The target was a CheW-like domain-containing protein from a Gammaproteobacteria bacterium.

Target sequence: MIDNPMAVRCMLLPLSSINLLVPNSTVAEIVGYSSPKPLAGCSEWFPGVVLWRDVYVPVVKVEEMCAVATAPVSARSRFAILYNPNKDDDLPYLGIHIQDIPRAYLAEVQNMESGSDDGLSRYLLSRVDEDQHSRFIPNLDTIIADLKLEYSPDKLNRLGN

Starting minibinder sequence: MSAPEKAVMRLLLAGLRTEVLRVTGIVLRNSEDAAAFLKKRTGEGSPALNRLKRILMKILPGGSVDEEMSEEDFREFLRSARRMFEELDR

Backbone model:
Amino acid sequence: MIDNPMAVRCMLLPLSSINLLVPNSTVAEIVGYSSPKPLAGCSEWFPGVVLWRDVYVPVVKVEEMCAVATAPVSARSRFAILYNPNKDDDLPYLGIHIQDIPRAYLAEVQNMESGSDDGLSRYLLSRVDEDQHSRFIPNLDTIIADLKLEYSPDKLNRLGN
Amino acid sequence: MSAPEKAVMRLLLAGLRTEVLRVTGIVLRNSEDAAAFLKKRTGEGSPALNRLKRILMKILPGGSVDEEMSEEDFREFLRSARRMFEELDR
């Protein structure tokens, strides 16, 4: 066990039916919504790419991946741009579609109510339910692995040419 | 490990993985990678230690890591991270 108190500075990313809890350090930027440019042959949870800092970043709808209820795009919709924690020159970032401005959250053992991980979508690692707020820690490795099955730079090159 | 402890540990490791990759270029996916990372750092001097201390300061709340953290304390932290990965892999 780490000698320091076990607490982590996080962002609570608001989706429509659920919320995702991620460490601050995994988030590169929160940006305003723009319509993704679709890529051919991609699943509904992968609506396409958005332009961020002069690079195209694939974006995903995690609620669609988890087969839970979603809401339409609204004026409050945004993307959370995350670092890929696995070194990958072709996919250094991914975006998560979110429905509102993230909230700061300090994750501490004594203020978290985590239930069983049984029955969770393969895209979720942990249930963090405080007063039924439907909060989950995402399985970024699995989300990215499935994204890589449909996304490649070759598909991106076909957008412009 | 209790469910809340497991959840906080997953968040801590996710943050650690991201920052170690950004600062050092090293991917820490599991206990094996953590063990290899620790092995590489055993004989390294002050600049590598200072880089890793900066990683810890970004992850831990309230600046709980002192810049004067001893190399022994840092090694104990990395051994703890390895154990955390081992617990989560089970």

All structures and binding outcomes were computational estimates, and none was measured.

In round 1, L11W+M84V sharply lowered predicted affinity. Binder Leu11, in helix 1, had occupied a hydrophobic pocket formed by target Val8, Cys10, Leu21, Val22, Pro23 and Ile137, whereas binder Met84, in helix 4, had made no consistent contact. The variant could not be placed reliably on the target. Tryptophan was probably too large for the pocket, although its effect was not isolated.

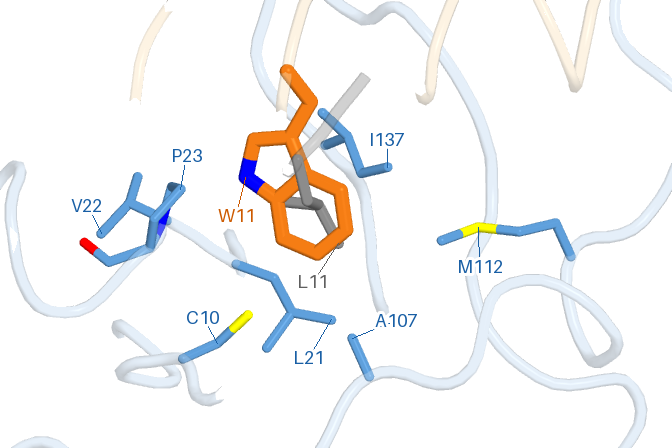
L11W near target Cys10, Leu21, Pro23 and Ile137, with the old side chain in gray, the new one in orange and target residues in blue. The close-ups each come from a single predicted structure, whose polar contacts are dashed; the discussion ignores those that don't recur across predictions.

Round 2, L11D+I59L, was predicted to destabilize the complex greatly, and no dependable binding mode emerged. Binder Ile59, in helix 3, had only grazed target Ala7, Val8 and Arg9. The likelier cause was the cost of burying a charged aspartate in the nonpolar pocket.

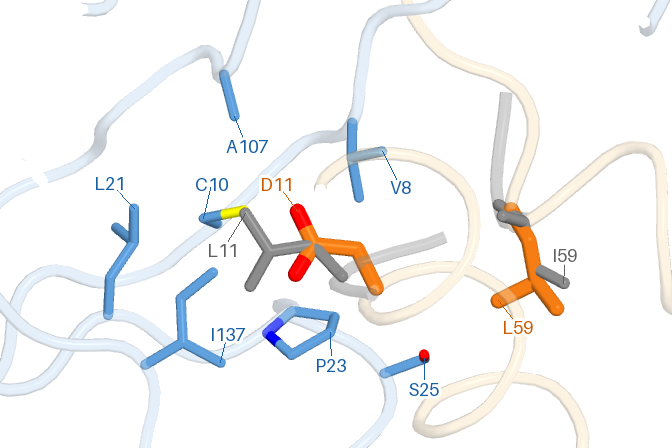
L11D+I59L superimposed on the parent pose, with target Val8, Cys10, Leu21 and Ile137.

With L12I+R22A in round 3, predicted affinity was essentially unchanged, and the parent sequence was kept. In binder helix 1, Ile12 lay against target Val8 as leucine had, while Ala22 gave up the arginine's hydrogen bond and packing with target Tyr83. The binder shifted, and its Gly15 backbone lost a hydrogen bond to target Ser25. These polar contacts thus appeared dispensable.

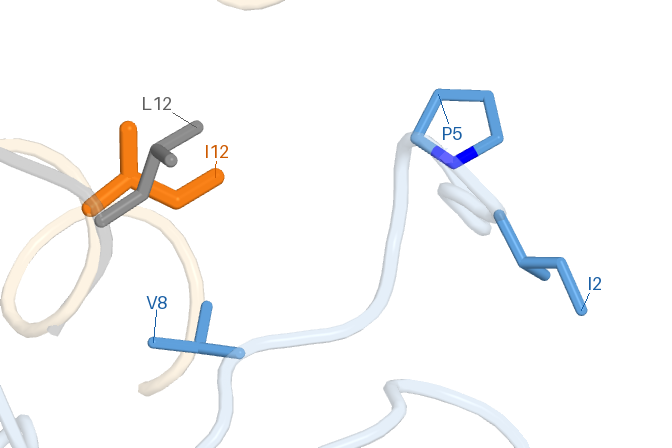
L12I beside target Ile2, Pro5 and Val8.

Predicted affinity fell steeply with A7T+R10N in round 4. In binder helix 1, Thr7 packed against target Met112 and Ile137, which alanine had only brushed. Asn10 kept the arginine's hydrogen bond to target Ser126 but lost the salt bridge to Asp117, along with the packing and backbone hydrogen bond at Leu125. Removing arginine's charge and reach plausibly outweighed any added packing.

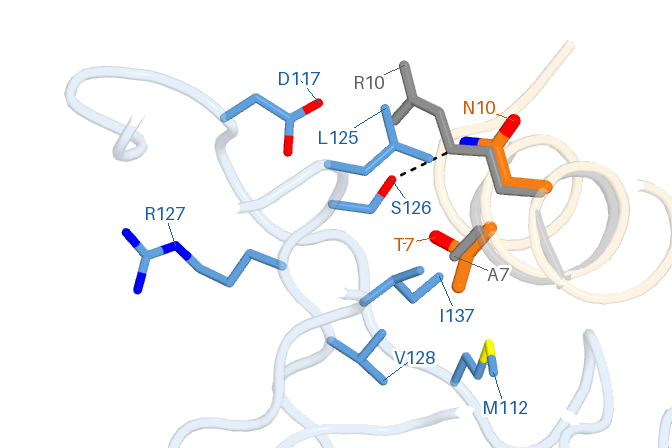
A7T+R10N with target Met112, Asp117, Leu125 and Ser126.

In round 5, R17A+R29D was predicted to destabilize the complex. Binder Arg17, in helix 1, had rested on target Pro85, hydrogen-bonded to Asn86 and formed a salt bridge with Asp141; alanine did none of this. Binder Arg22 also lost its hydrogen bond to target Tyr83. Because the binder's loop residue Arg29 had only skimmed target Asn86, R17A seemed the more costly mutation.

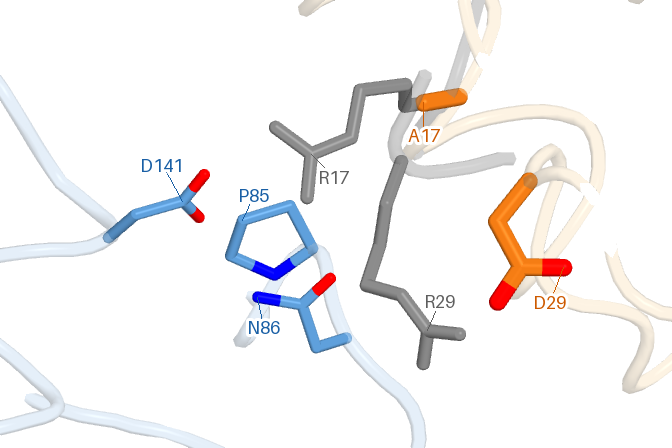
R17A+R29D with target Pro85, Asn86 and Asp141.

Round 6 introduced L11F+A14T, and predicted affinity fell markedly. Binder Phe11 retained the pocket contacts and reached target Met112, but Thr14 lost alanine's packing against target Pro23. The binder moved, forming some new contacts while its Ala3 left target Ser114 and its Pro4 and Glu5 left target Val109. Extra bulk at either mutated position may have unseated helix 1.

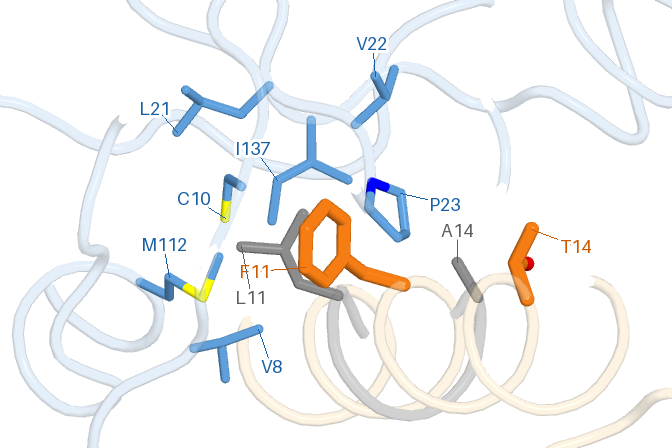
L11F+A14T with target Val8, Leu21, Pro23 and Met112.

L12P+L60V, in round 7, was predicted to be strongly destabilizing and left the binder's placement uncertain. Binder Leu12 had contacted target Val8, while the binder's loop residue Leu60 had scarcely reached target Arg9. Proline lacks a backbone amide hydrogen and may have distorted helix 1 directly beside Leu11.

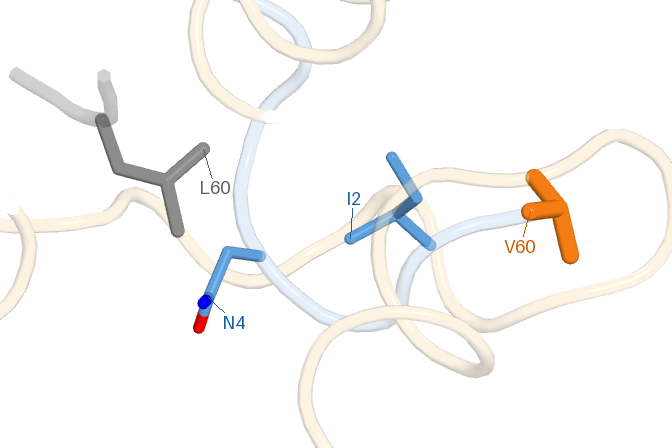
L60V superimposed on the parent pose, with target Ile2 and Asn4.

In round 8, L11G+L60F caused a large fall in predicted affinity. No reliable bound arrangement was found. Glycine at binder position 11 would leave the pocket empty and make the helix more flexible, a likelier explanation than the change at the peripheral Leu60.

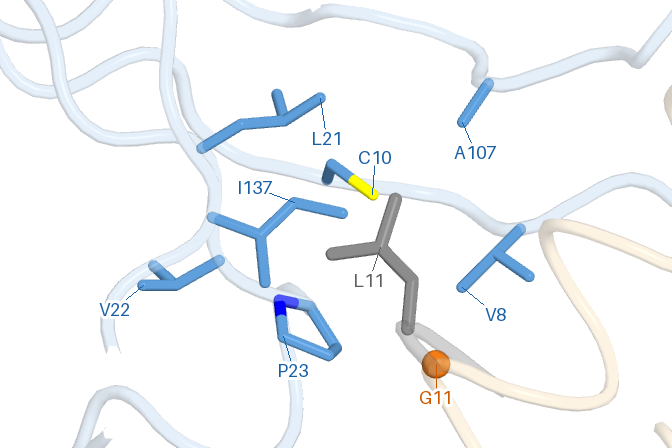
L11G superimposed on the parent pose, with target Val8, Cys10, Leu21 and Ile137.

In round 9, P4H+G25D was predicted to destabilize the complex severely. Binder Pro4, at the start of helix 1, had nestled against target Val109, Met112 and Ser114, and the binder's loop residue Gly25 had lightly touched target Lys87. Histidine may have fitted poorly, or aspartate may have strained the loop, but without a trustworthy pose the cause remained unresolved.

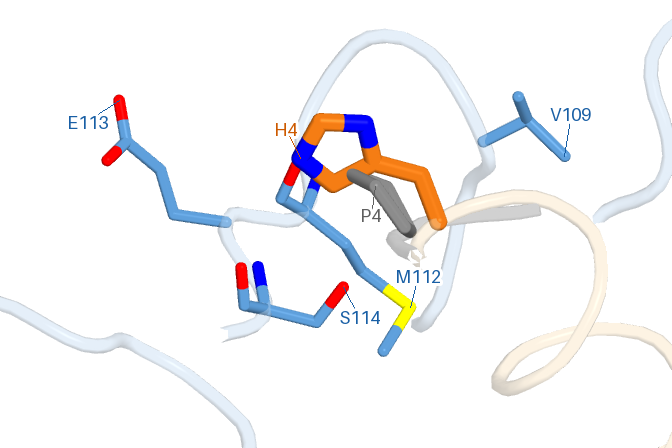
P4H with target Val109, Met112 and Ser114.

With E19V+S64N in round 10, predicted affinity rose sharply, and the variant became the parent sequence. The binder's loop residue Ser64 had lacked a steady partner, whereas Asn64 hydrogen-bonded to the backbone of target Pro5 and Ala7. Binder Phe77 also gained packing against target Met6, although binder Gly15 lost its bond to target Ser25. Val19 in helix 1, like the glutamate before it, only grazed target Ser25. The contacts suggested that the longer amide side chain supplied a new anchor, though E19V may have contributed.

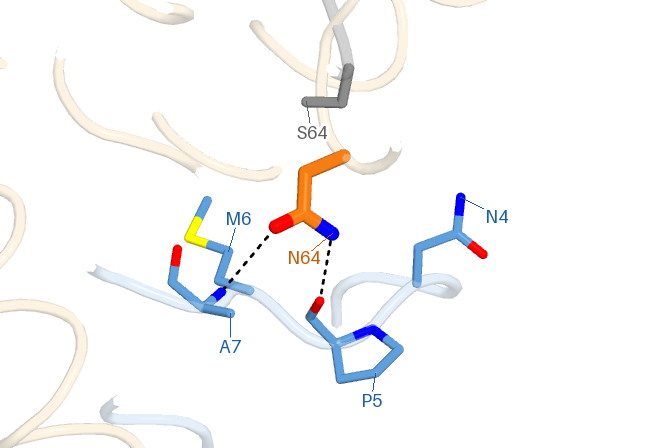
S64N with target Asn4, Pro5, Met6 and Ala7.

Round 11, P4A+L60F, left predicted affinity about level and was not carried forward. Binder Ala4 kept the contact with target Val109 but lost Ser114. Binder Phe60 settled against target Ala7, which leucine had only brushed, and binder Pro61 gained target Arg9. Either these changes mattered little or they offset each other.

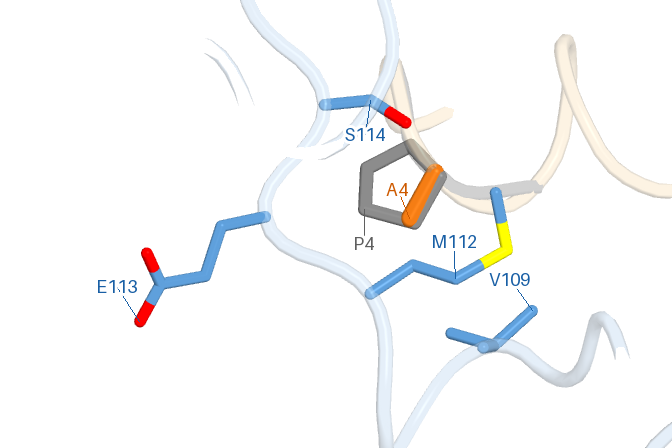
P4A with target Val109, Met112 and Ser114.

In round 12, A7F+L21S made little difference to predicted stability, so the parent sequence stood. Binder Ala7 had packed only against target Met112; Phe7 also reached target Leu21, Ser126, Arg127, Val128 and Ile137. Farther along helix 1, binder Ser21 surrendered most of leucine's contact with target Pro85, Asn86 and Lys87. A gain at one end of the helix may have balanced a loss at the other.

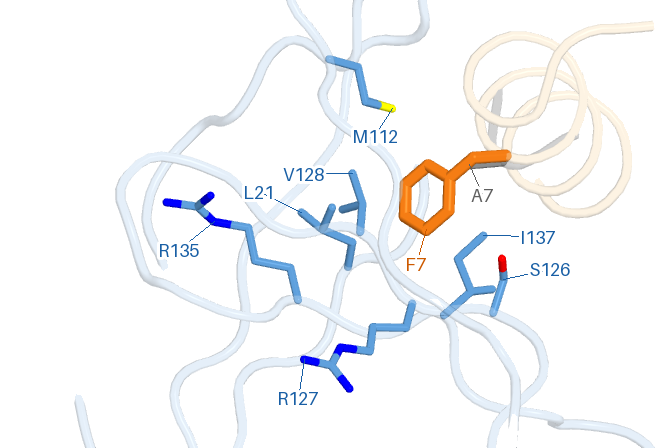
A7F with target Leu21, Met112, Val128 and Ile137.

Predicted affinity fell with A3S+L12N in round 13. Binder Ser3 loosened the contact that alanine had made with target Ser114. Binder Asn12 lay more closely against target Met6 and Val8 than leucine had, but a polar amide probably suited those nonpolar side chains poorly.

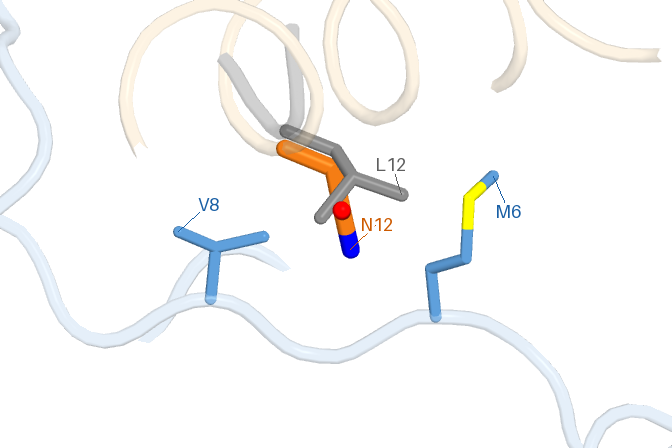
L12N with target Met6 and Val8.

E5K+V27R, in round 14, was predicted to destabilize the complex substantially. Binder Lys5 still touched target Val109, and the binder's loop residue Arg27 added target Asn86 to valine's contact with Lys87. Despite some gains elsewhere, binder Leu11 lost target Val8, binder Pro61 lost target Ala7, and binder Asn64 lost its hydrogen bond to target Pro5. The added positive charge may have disturbed these sites indirectly, since contacts at the mutated positions did not explain the result.

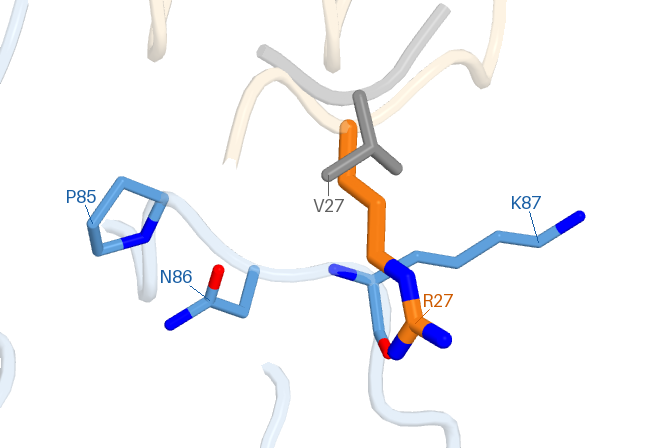
V27R with target Pro85, Asn86 and Lys87.

In round 15, E5D+G63E was predicted to stabilize the complex, and both mutations were retained. The shorter Asp5 in binder helix 1 only skimmed target Asn4 and Val109, where glutamate had packed against Val109. Binder loop position 63 made no persistent contact before or after. Binder Asn64 and Ala81 gained packing against target Met6, while binder Val27 lost target Lys87. A closer fit around Met6 offered a possible, indirect explanation.

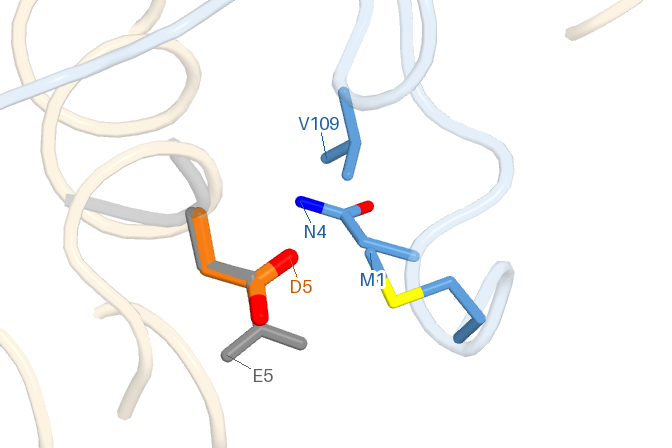
E5D with target Met1, Asn4 and Val109.

The best design overall carried E5D+E19V+G63E+S64N, with a confidently modelled interface and much higher predicted affinity than the starting minibinder.

Final sequence: MSAPDKAVMRLLLAGLRTVVLRVTGIVLRNSEDAAAFLKKRTGEGSPALNRLKRILMKILPGENVDEEMSEEDFREFLRSARRMFEELDR

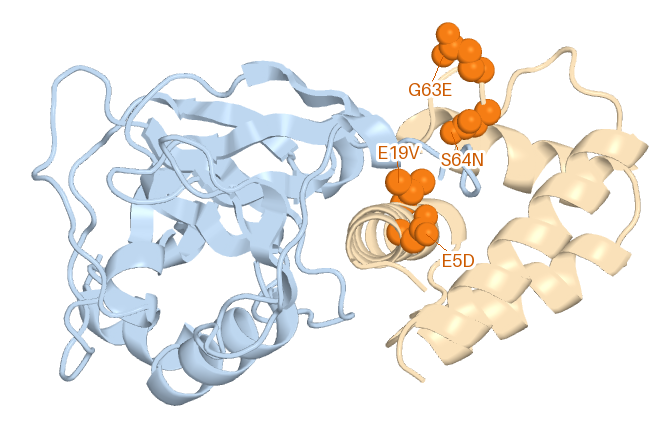
The final complex, with the target in pale blue, the binder in pale orange and side chains that differ from the start as orange spheres.

The predictions favored a binder whose first helix placed a medium-sized aliphatic side chain, Leu11, in the hydrophobic pocket around target Cys10, Leu21 and Ile137. On either side, they favored long, positively charged residues, with binder Arg10 paired with target Asp117 and binder Arg17 with target Asp141. The preferred design also gripped the target's N-terminal segment, using the amide of binder Asn64 to bond to the backbone and the nonpolar binder residues Val8, Met9, Phe77 and Ala81 to surround target Met6.

Because mutations came in pairs, preferences at single positions remained inferences. The predictions disfavored binders with an aromatic residue, aspartate or glycine at position 11, shortened side chains at 10 or 17, proline or asparagine at 12, or added positive charge at 5 and 27 together. Compact residues at binder positions 3, 4 and 14 appeared the safer choice, whereas Arg22 seemed replaceable and position 7 had room for phenylalanine.